Engineer: The target is a type II toxin-antitoxin system death-on-curing family toxin from Verrucomicrobiota, possibly a single domain of it: MKPTPDDCVHLTIEIVLEIHSEALKNFGGSPAIRDEGLLASAVFAPQSTFGGKSPFTDIIEVAAAYLFYLCGNHPFVDGNKRTAMAAAIVFLRLNGIETKPDSANWEKLVLDVAAGRIDRATTTARLRKLVRIG

The starting binder is a nanobody, numbered sequentially along its chain: QVQLVQSGGGLVQAGGSLRLSCAASVRLFILYVMGWYRQAPGKQRELVADIYANGRTNYADSGKGRFTISRDNAKNTVYLQMNRLKPEDTAVYYCHAENLITPGSKAWGQGTQVTVSS

Predicted structure:
Amino acid sequence: MKPTPDDCVHLTIEIVLEIHSEALKNFGGSPAIRDEGLLASAVFAPQSTFGGKSPFTDIIEVAAAYLFYLCGNHPFVDGNKRTAMAAAIVFLRLNGIETKPDSANWEKLVLDVAAGRIDRATTTARLRKLVRIG
Amino acid sequence: QVQLVQSGGGLVQAGGSLRLSCAASVRLFILYVMGWYRQAPGKQRELVADIYANGRTNYADSGKGRFTISRDNAKNTVYLQMNRLKPEDTAVYYCHAENLITPGSKAWGQGTQVTVSS
């Protein structure tokens, strides 16, 4: 059945580092972590709870949080945008939700997040249009 | 790189049951969609079932209601429980793994023969 923010498989730092490594294989750049604290913050914020419950409404909002915080925190020297995009996609797929292959809209979304042009709520709304219903 | 080692299979009477197992030699097993495919003589390899890290499953119609896919993430192992077997289930069964991070990265087990006699 459909997972919830309180009952889903979350990313770990190890998984995000693997995603980062793959993002660099085809496009190059430094493998260095710019800020380990900001990396940890970006990975754990989507998993946070208040009173033992997630503040997020659904799993797509959680995925948008991974995208938003990895982009905004900029934890790597290179590959932050690609890693943030892939982290959201991998999180959704780990939880059985497939994404659309609309590379143009994915790129536009990631650029807008990285530039600080949209907030997390807007990021969520646009991400909902990039998941496959089904 | 990824090695999938299958066990189980063999000859069984119609109406019987078999359990197939597949152990994966991977570092981050939860990143893999695990699946079972089968290929009968003269036919194309077809999906039987697949399973995500969170336990979500998809089943092909041919085995729905009779076959159960499961996984043990601690043991890096996926299983296919096949009940009420029919002669038309006779095929070579293949374990399959697809890495979620690297599209097109996939691996196959060695295959195991399942033969269902009438």

Analyst: All structures and binding effects here are computational predictions, with no experimental measurements behind them.

Engineer: The first round is I101->Y in the binder's CDR3, where isoleucine rests against the target's E18, I19 and E22. Tighter or looser binding?

Analyst: Looser, by prediction. Tyrosine keeps E22 and reaches the target's V90 but leaves E18 and I19. Elsewhere, binder L100 picks up V90, while binder N54 and T102 lose their packing. The ring probably fits poorly between these helical residues and displaces its neighbours.

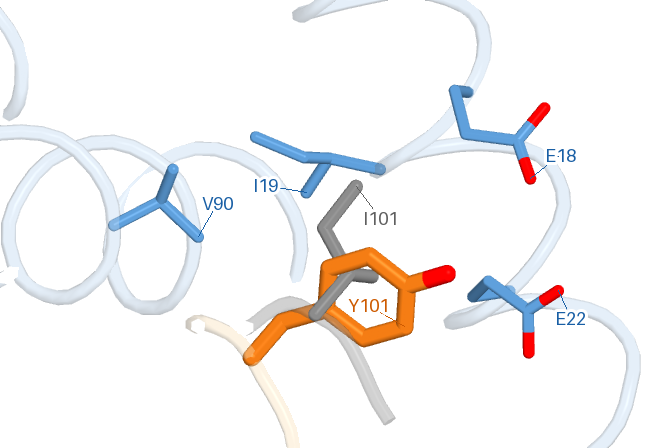
I101->Y beside target E18, I19, E22 and V90, with the old side chain gray, the new one orange and target residues blue. Here and below, any dashes link polar atoms that lie close in one sampled model; a bond that most other predictions lack is treated as absent in the text.

Engineer: In CDR1, binder R27 forms salt bridges with target E14 and E18. Would you keep R27->T or drop it?

Analyst: Drop it; predicted binding suffers. Threonine has no lasting contact with the target. It is uncharged and probably too short to reach those glutamates.

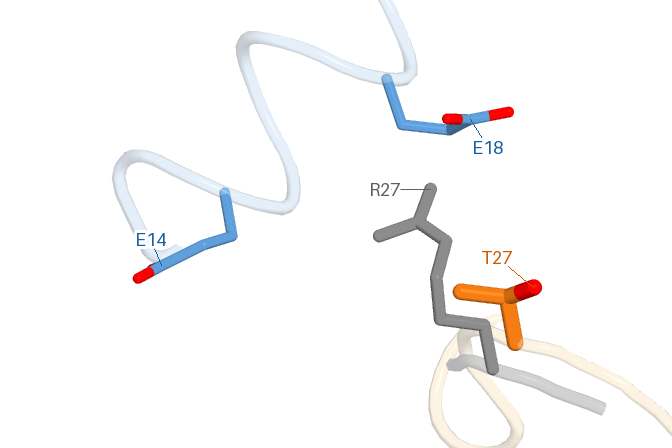
R27->T with target E14 and E18.

Engineer: Take the same salt-bridging arginine and try R27->H. Does binding go down?

Analyst: No, it is predicted to stay about level, so R27 remains. Histidine hydrogen-bonds to target E14. Set beside threonine, this suggests that a polar link to the acidic patch matters, though it need not be a salt bridge.

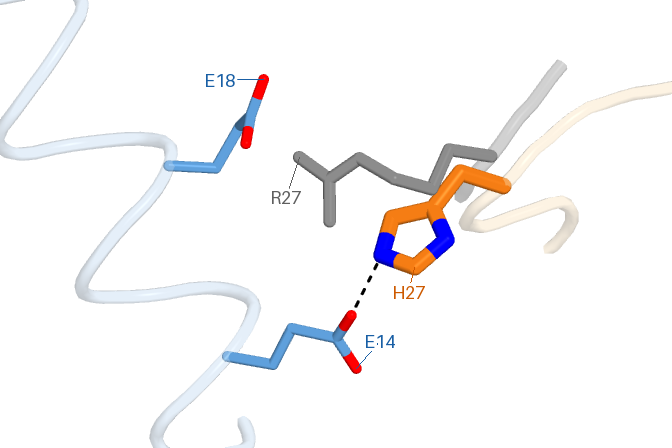
R27->H with target E14 and E18.

Engineer: Back to binder I101, lying against target E18, I19 and E22. Does I101->H bind more tightly or more loosely than the incumbent?

Analyst: More loosely, in the model. Like tyrosine, histidine touches E22 and V90 but gives up E18 and I19, and binder N54 and T102 again lose their packing. Different rings produce the same pattern, which points to shape as the problem.

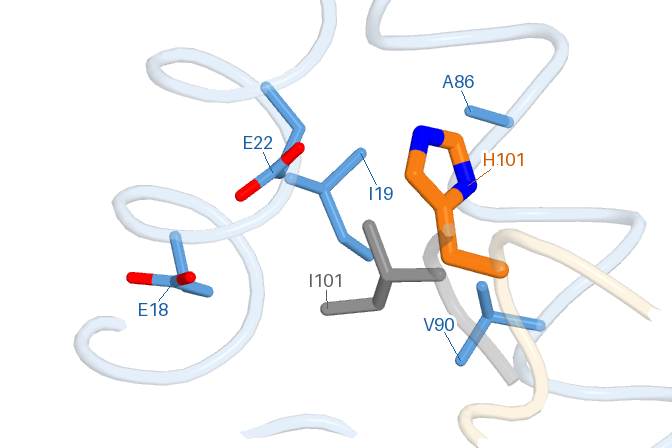
I101->H among target E18, I19, E22, A86 and V90.

Engineer: Binder N99, in CDR3, has no consistent contact with the target. Tighter or looser after N99->R?

Analyst: Neither, really, as computed, and the change is not kept. Arginine lies against target E18 and forms salt bridges with E18 and E22, while binder L31 loses target I15. That loss, or the cost of stripping water from charged groups, may cancel the gain.

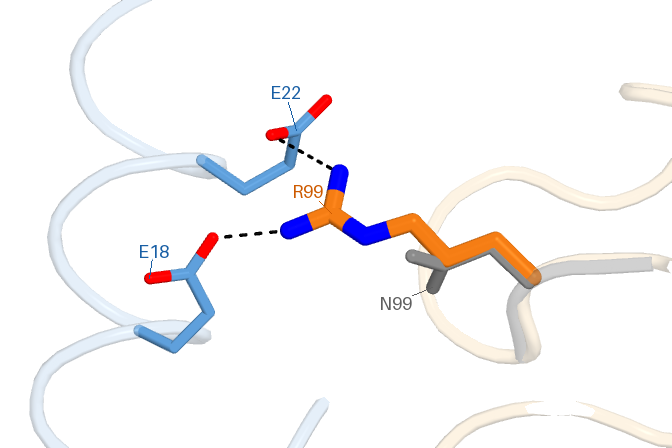
N99->R with target E18 and E22.

Engineer: Further along CDR3, binder T102 leans on target E22. Keep T102->S or drop it?

Analyst: Either way; expected binding hardly shifts, so the incumbent stands. Serine trades the packing for a hydrogen bond to E22. The threonine's methyl group seems dispensable.

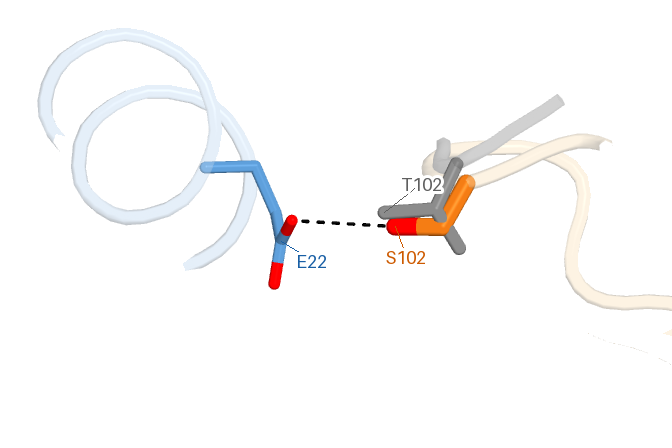
T102->S with target E22.

Engineer: In CDR2, binder N54 sits against target N95 and hydrogen-bonds to its backbone. After N54->S, does binding fall?

Analyst: No, it is predicted to rise, and this becomes the incumbent. Serine still touches N95, but its hydrogen bond goes to the backbone of target L94. Backbone carbonyls at the end of a helix often lack partners, and a short hydroxyl side chain may meet this one more comfortably.

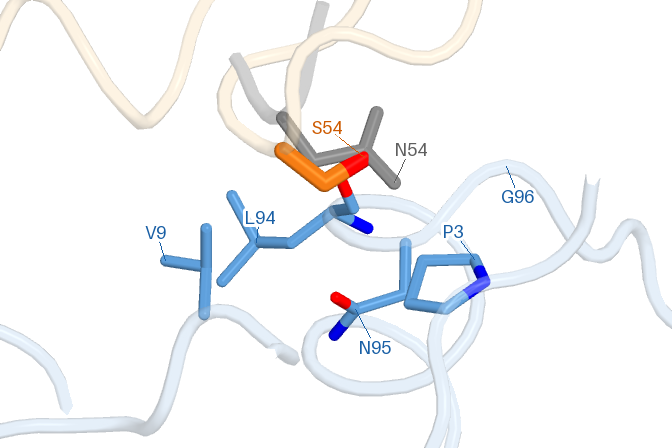
N54->S near target P3, V9, L94, N95 and G96.

Engineer: With S54 in place, consider binder L100 in CDR3, nestled against target R93 and L94. Does L100->F bind more tightly or more loosely than the incumbent?

Analyst: Far more loosely, the prediction says, and the binder shifts position. Phenylalanine touches target I89 and R93 but leaves L94. In CDR1, binder L28 loses target E14, while I30 and L31 both lose target I15. Binder I30, L31 and Y52 gain packing on target L94, E22 and E98 respectively, without making up for it. The site probably needs leucine's shape as well as its hydrophobicity.

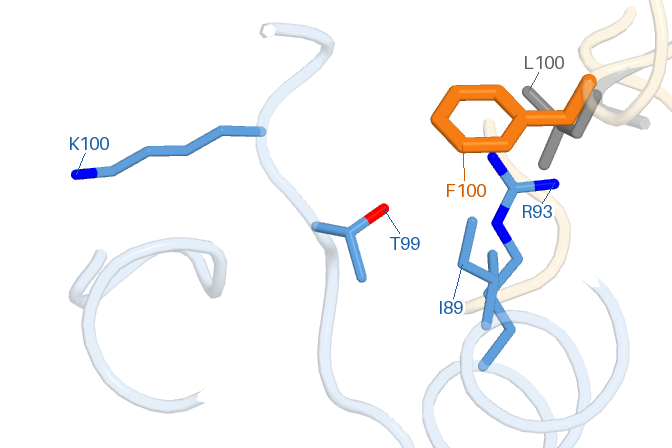
L100->F, with the old binder laid onto the new pose, near target I89, R93, T99 and K100.

Engineer: Binder A53, in CDR2, touches target V9. Tighter or looser after A53->L?

Analyst: Much looser, by prediction, so alanine stays. The variant has no reliable placement on the target, leaving no contacts to interpret. A plausible reading is that alanine already fills the space next to V9.

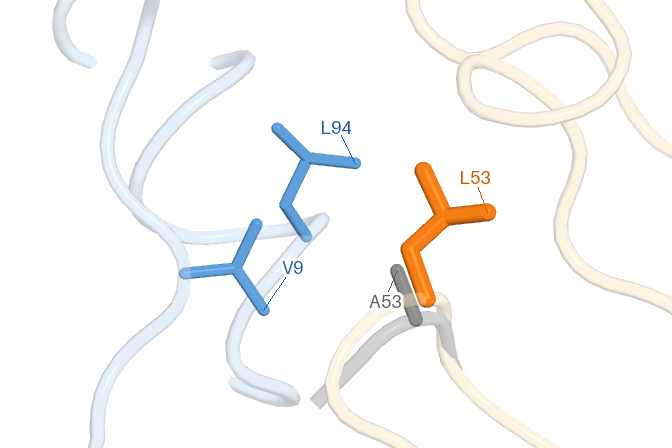
A53->L with target V9 and L94.

Engineer: In CDR1, binder I30 rests on target I15. Would you keep I30->K or drop it?

Analyst: Either way; modelled binding is about the same, and the incumbent is unchanged. Lysine only grazes target L94. Giving up the I15 contact costs little, perhaps because this position lies at the rim, where a charge can stay in water.

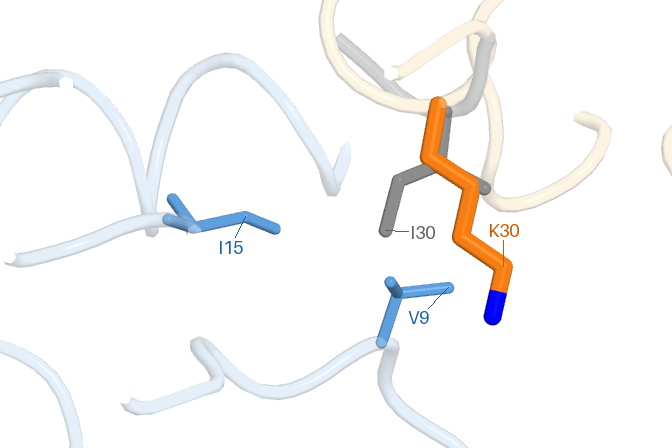
I30->K with target V9 and I15.

Engineer: Return to binder L100, against target R93 and L94. Does L100->E weaken binding?

Analyst: Yes, predicted binding falls sharply, and no dependable bound arrangement emerges. One might expect glutamate to pair with R93, but it also puts a charge beside the nonpolar L94. Together with phenylalanine, this suggests a snug site that suits an aliphatic side chain. Leucine stays.

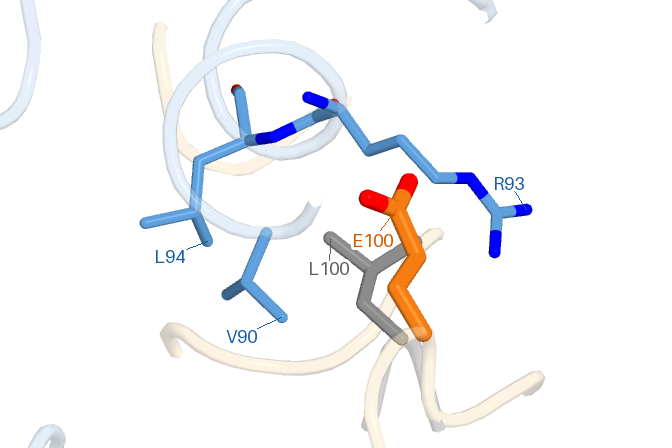
L100->E, laid onto the earlier design's pose, near target V90, R93 and L94.

Engineer: Binder I101 still contacts target E18, I19 and E22. Does I101->V bind more tightly or more loosely than the incumbent?

Analyst: Neither; it is expected to bind about as well, so isoleucine remains. Valine keeps those contacts and adds target V90. The rings reached V90 too, so the difference seems to be that a compact, branched side chain holds on to E18 and I19.

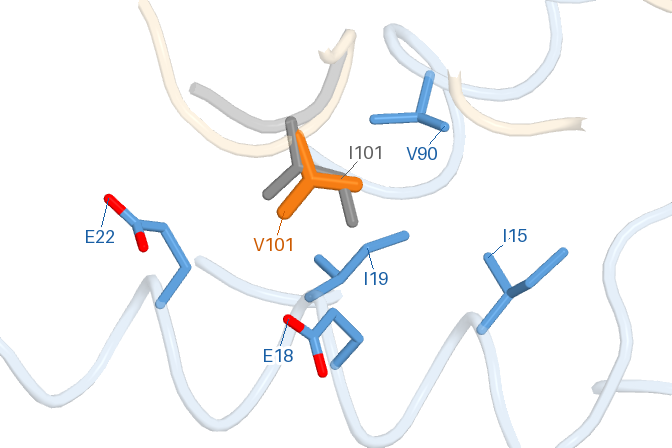
I101->V among target I15, E18, I19, E22 and V90.

Engineer: Binder Y52, in CDR2, lies across target R93, L94 and G96 and hydrogen-bonds to E98. Tighter or looser after Y52->V?

Analyst: Tighter, as computed, making this the new incumbent. Valine touches only L94, so the contacts do not explain the gain. Possibly the tyrosine crowded the loop, and a smaller nonpolar residue lets it settle.

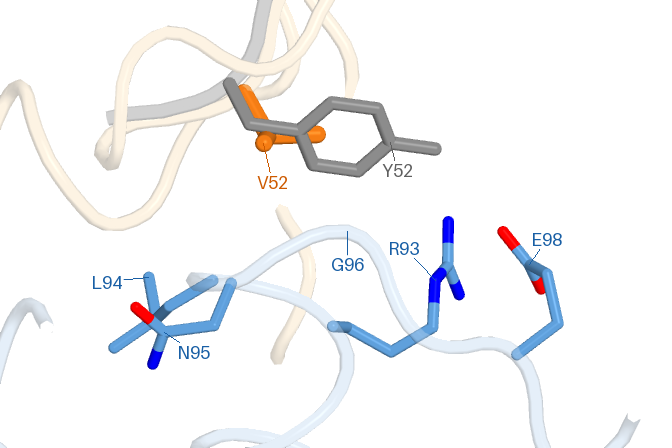
Y52->V near target R93, L94, N95, G96 and E98.

Engineer: The incumbent now carries V52 and S54, and its I30 still rests on target I15. Keep I30->T or drop it?

Analyst: Either way; predicted binding barely moves, and I30 stays. Threonine just brushes target I15 and L94. As with lysine, weakening this contact makes little difference, so the position appears tolerant.

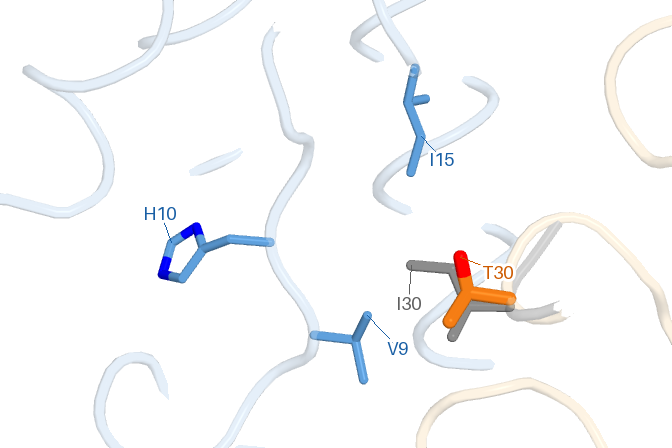
I30->T with target V9, H10 and I15.

Engineer: In CDR2, binder R56 lies against target K2 and G96. After R56->M, does binding go down?

Analyst: No, it goes up in the prediction, and the change is kept. Methionine retains K2 and G96 and adds target M1 and P3. A flexible, uncharged side chain probably suits those nonpolar neighbours, and it may also relieve repulsion from K2 and the target's amino terminus.

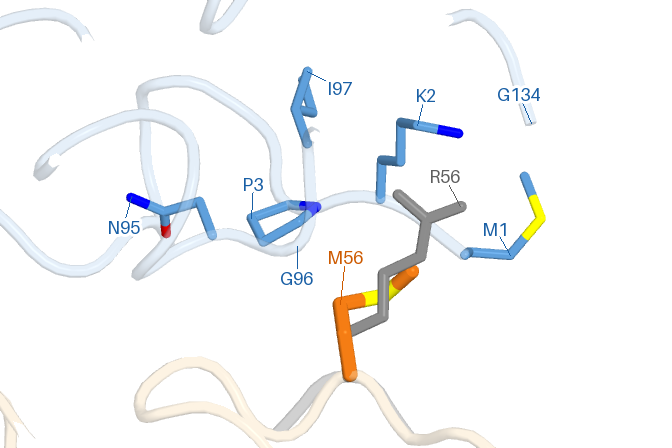
R56->M near target M1, K2, P3, N95, G96, I97 and G134.

Engineer: Which design comes out best overall?

Analyst: The one carrying Y52->V, N54->S and R56->M, all in CDR2. It is predicted to bind far better than the start, with a confidently modelled interface.

Its sequence is: QVQLVQSGGGLVQAGGSLRLSCAASVRLFILYVMGWYRQAPGKQRELVADIVASGMTNYADSGKGRFTISRDNAKNTVYLQMNRLKPEDTAVYYCHAENLITPGSKAWGQGTQVTVSS

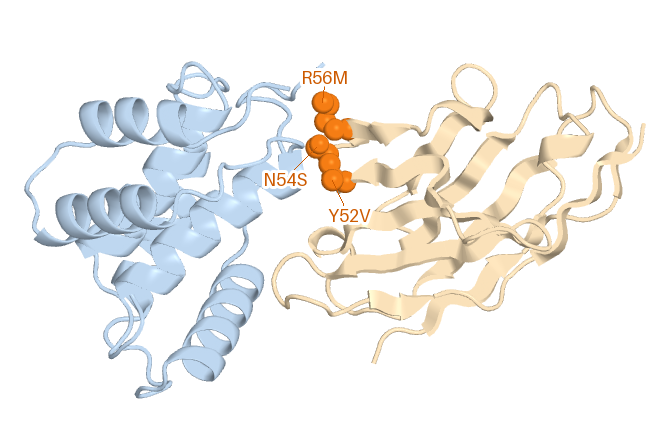
The whole final complex, with the target pale blue, the binder pale orange and the side chains that differ from the start as orange spheres.

Engineer: So what does this target want from a binder?

Analyst: The predictions favor aliphatic side chains of the right size against its helices. In CDR3, that means leucine at binder position 100, on target R93 and L94, and isoleucine or valine at 101, on E18, I19 and E22.

In CDR2, they favor valine at 52 against target L94, alanine at 53 against V9, and serine at 54 bonding to the L94 backbone. Methionine at 56 covers the target's amino-terminal residues and G96.

In CDR1, position 27 does best with a polar partner for target E14, such as arginine or histidine. Binder L28 and L31 rest on the same helix around I15, though neither was varied. Position 30 tolerates lysine or threonine, and 102 tolerates serine.

The changes to avoid are rings at binder positions 100 and 101, glutamate at 100, a bulky leucine at 53 and a short threonine at 27. Extra contacts alone are a poor guide: new salt bridges from position 99 bring no predicted gain, while valine at 52 improves predicted binding despite touching less of the target.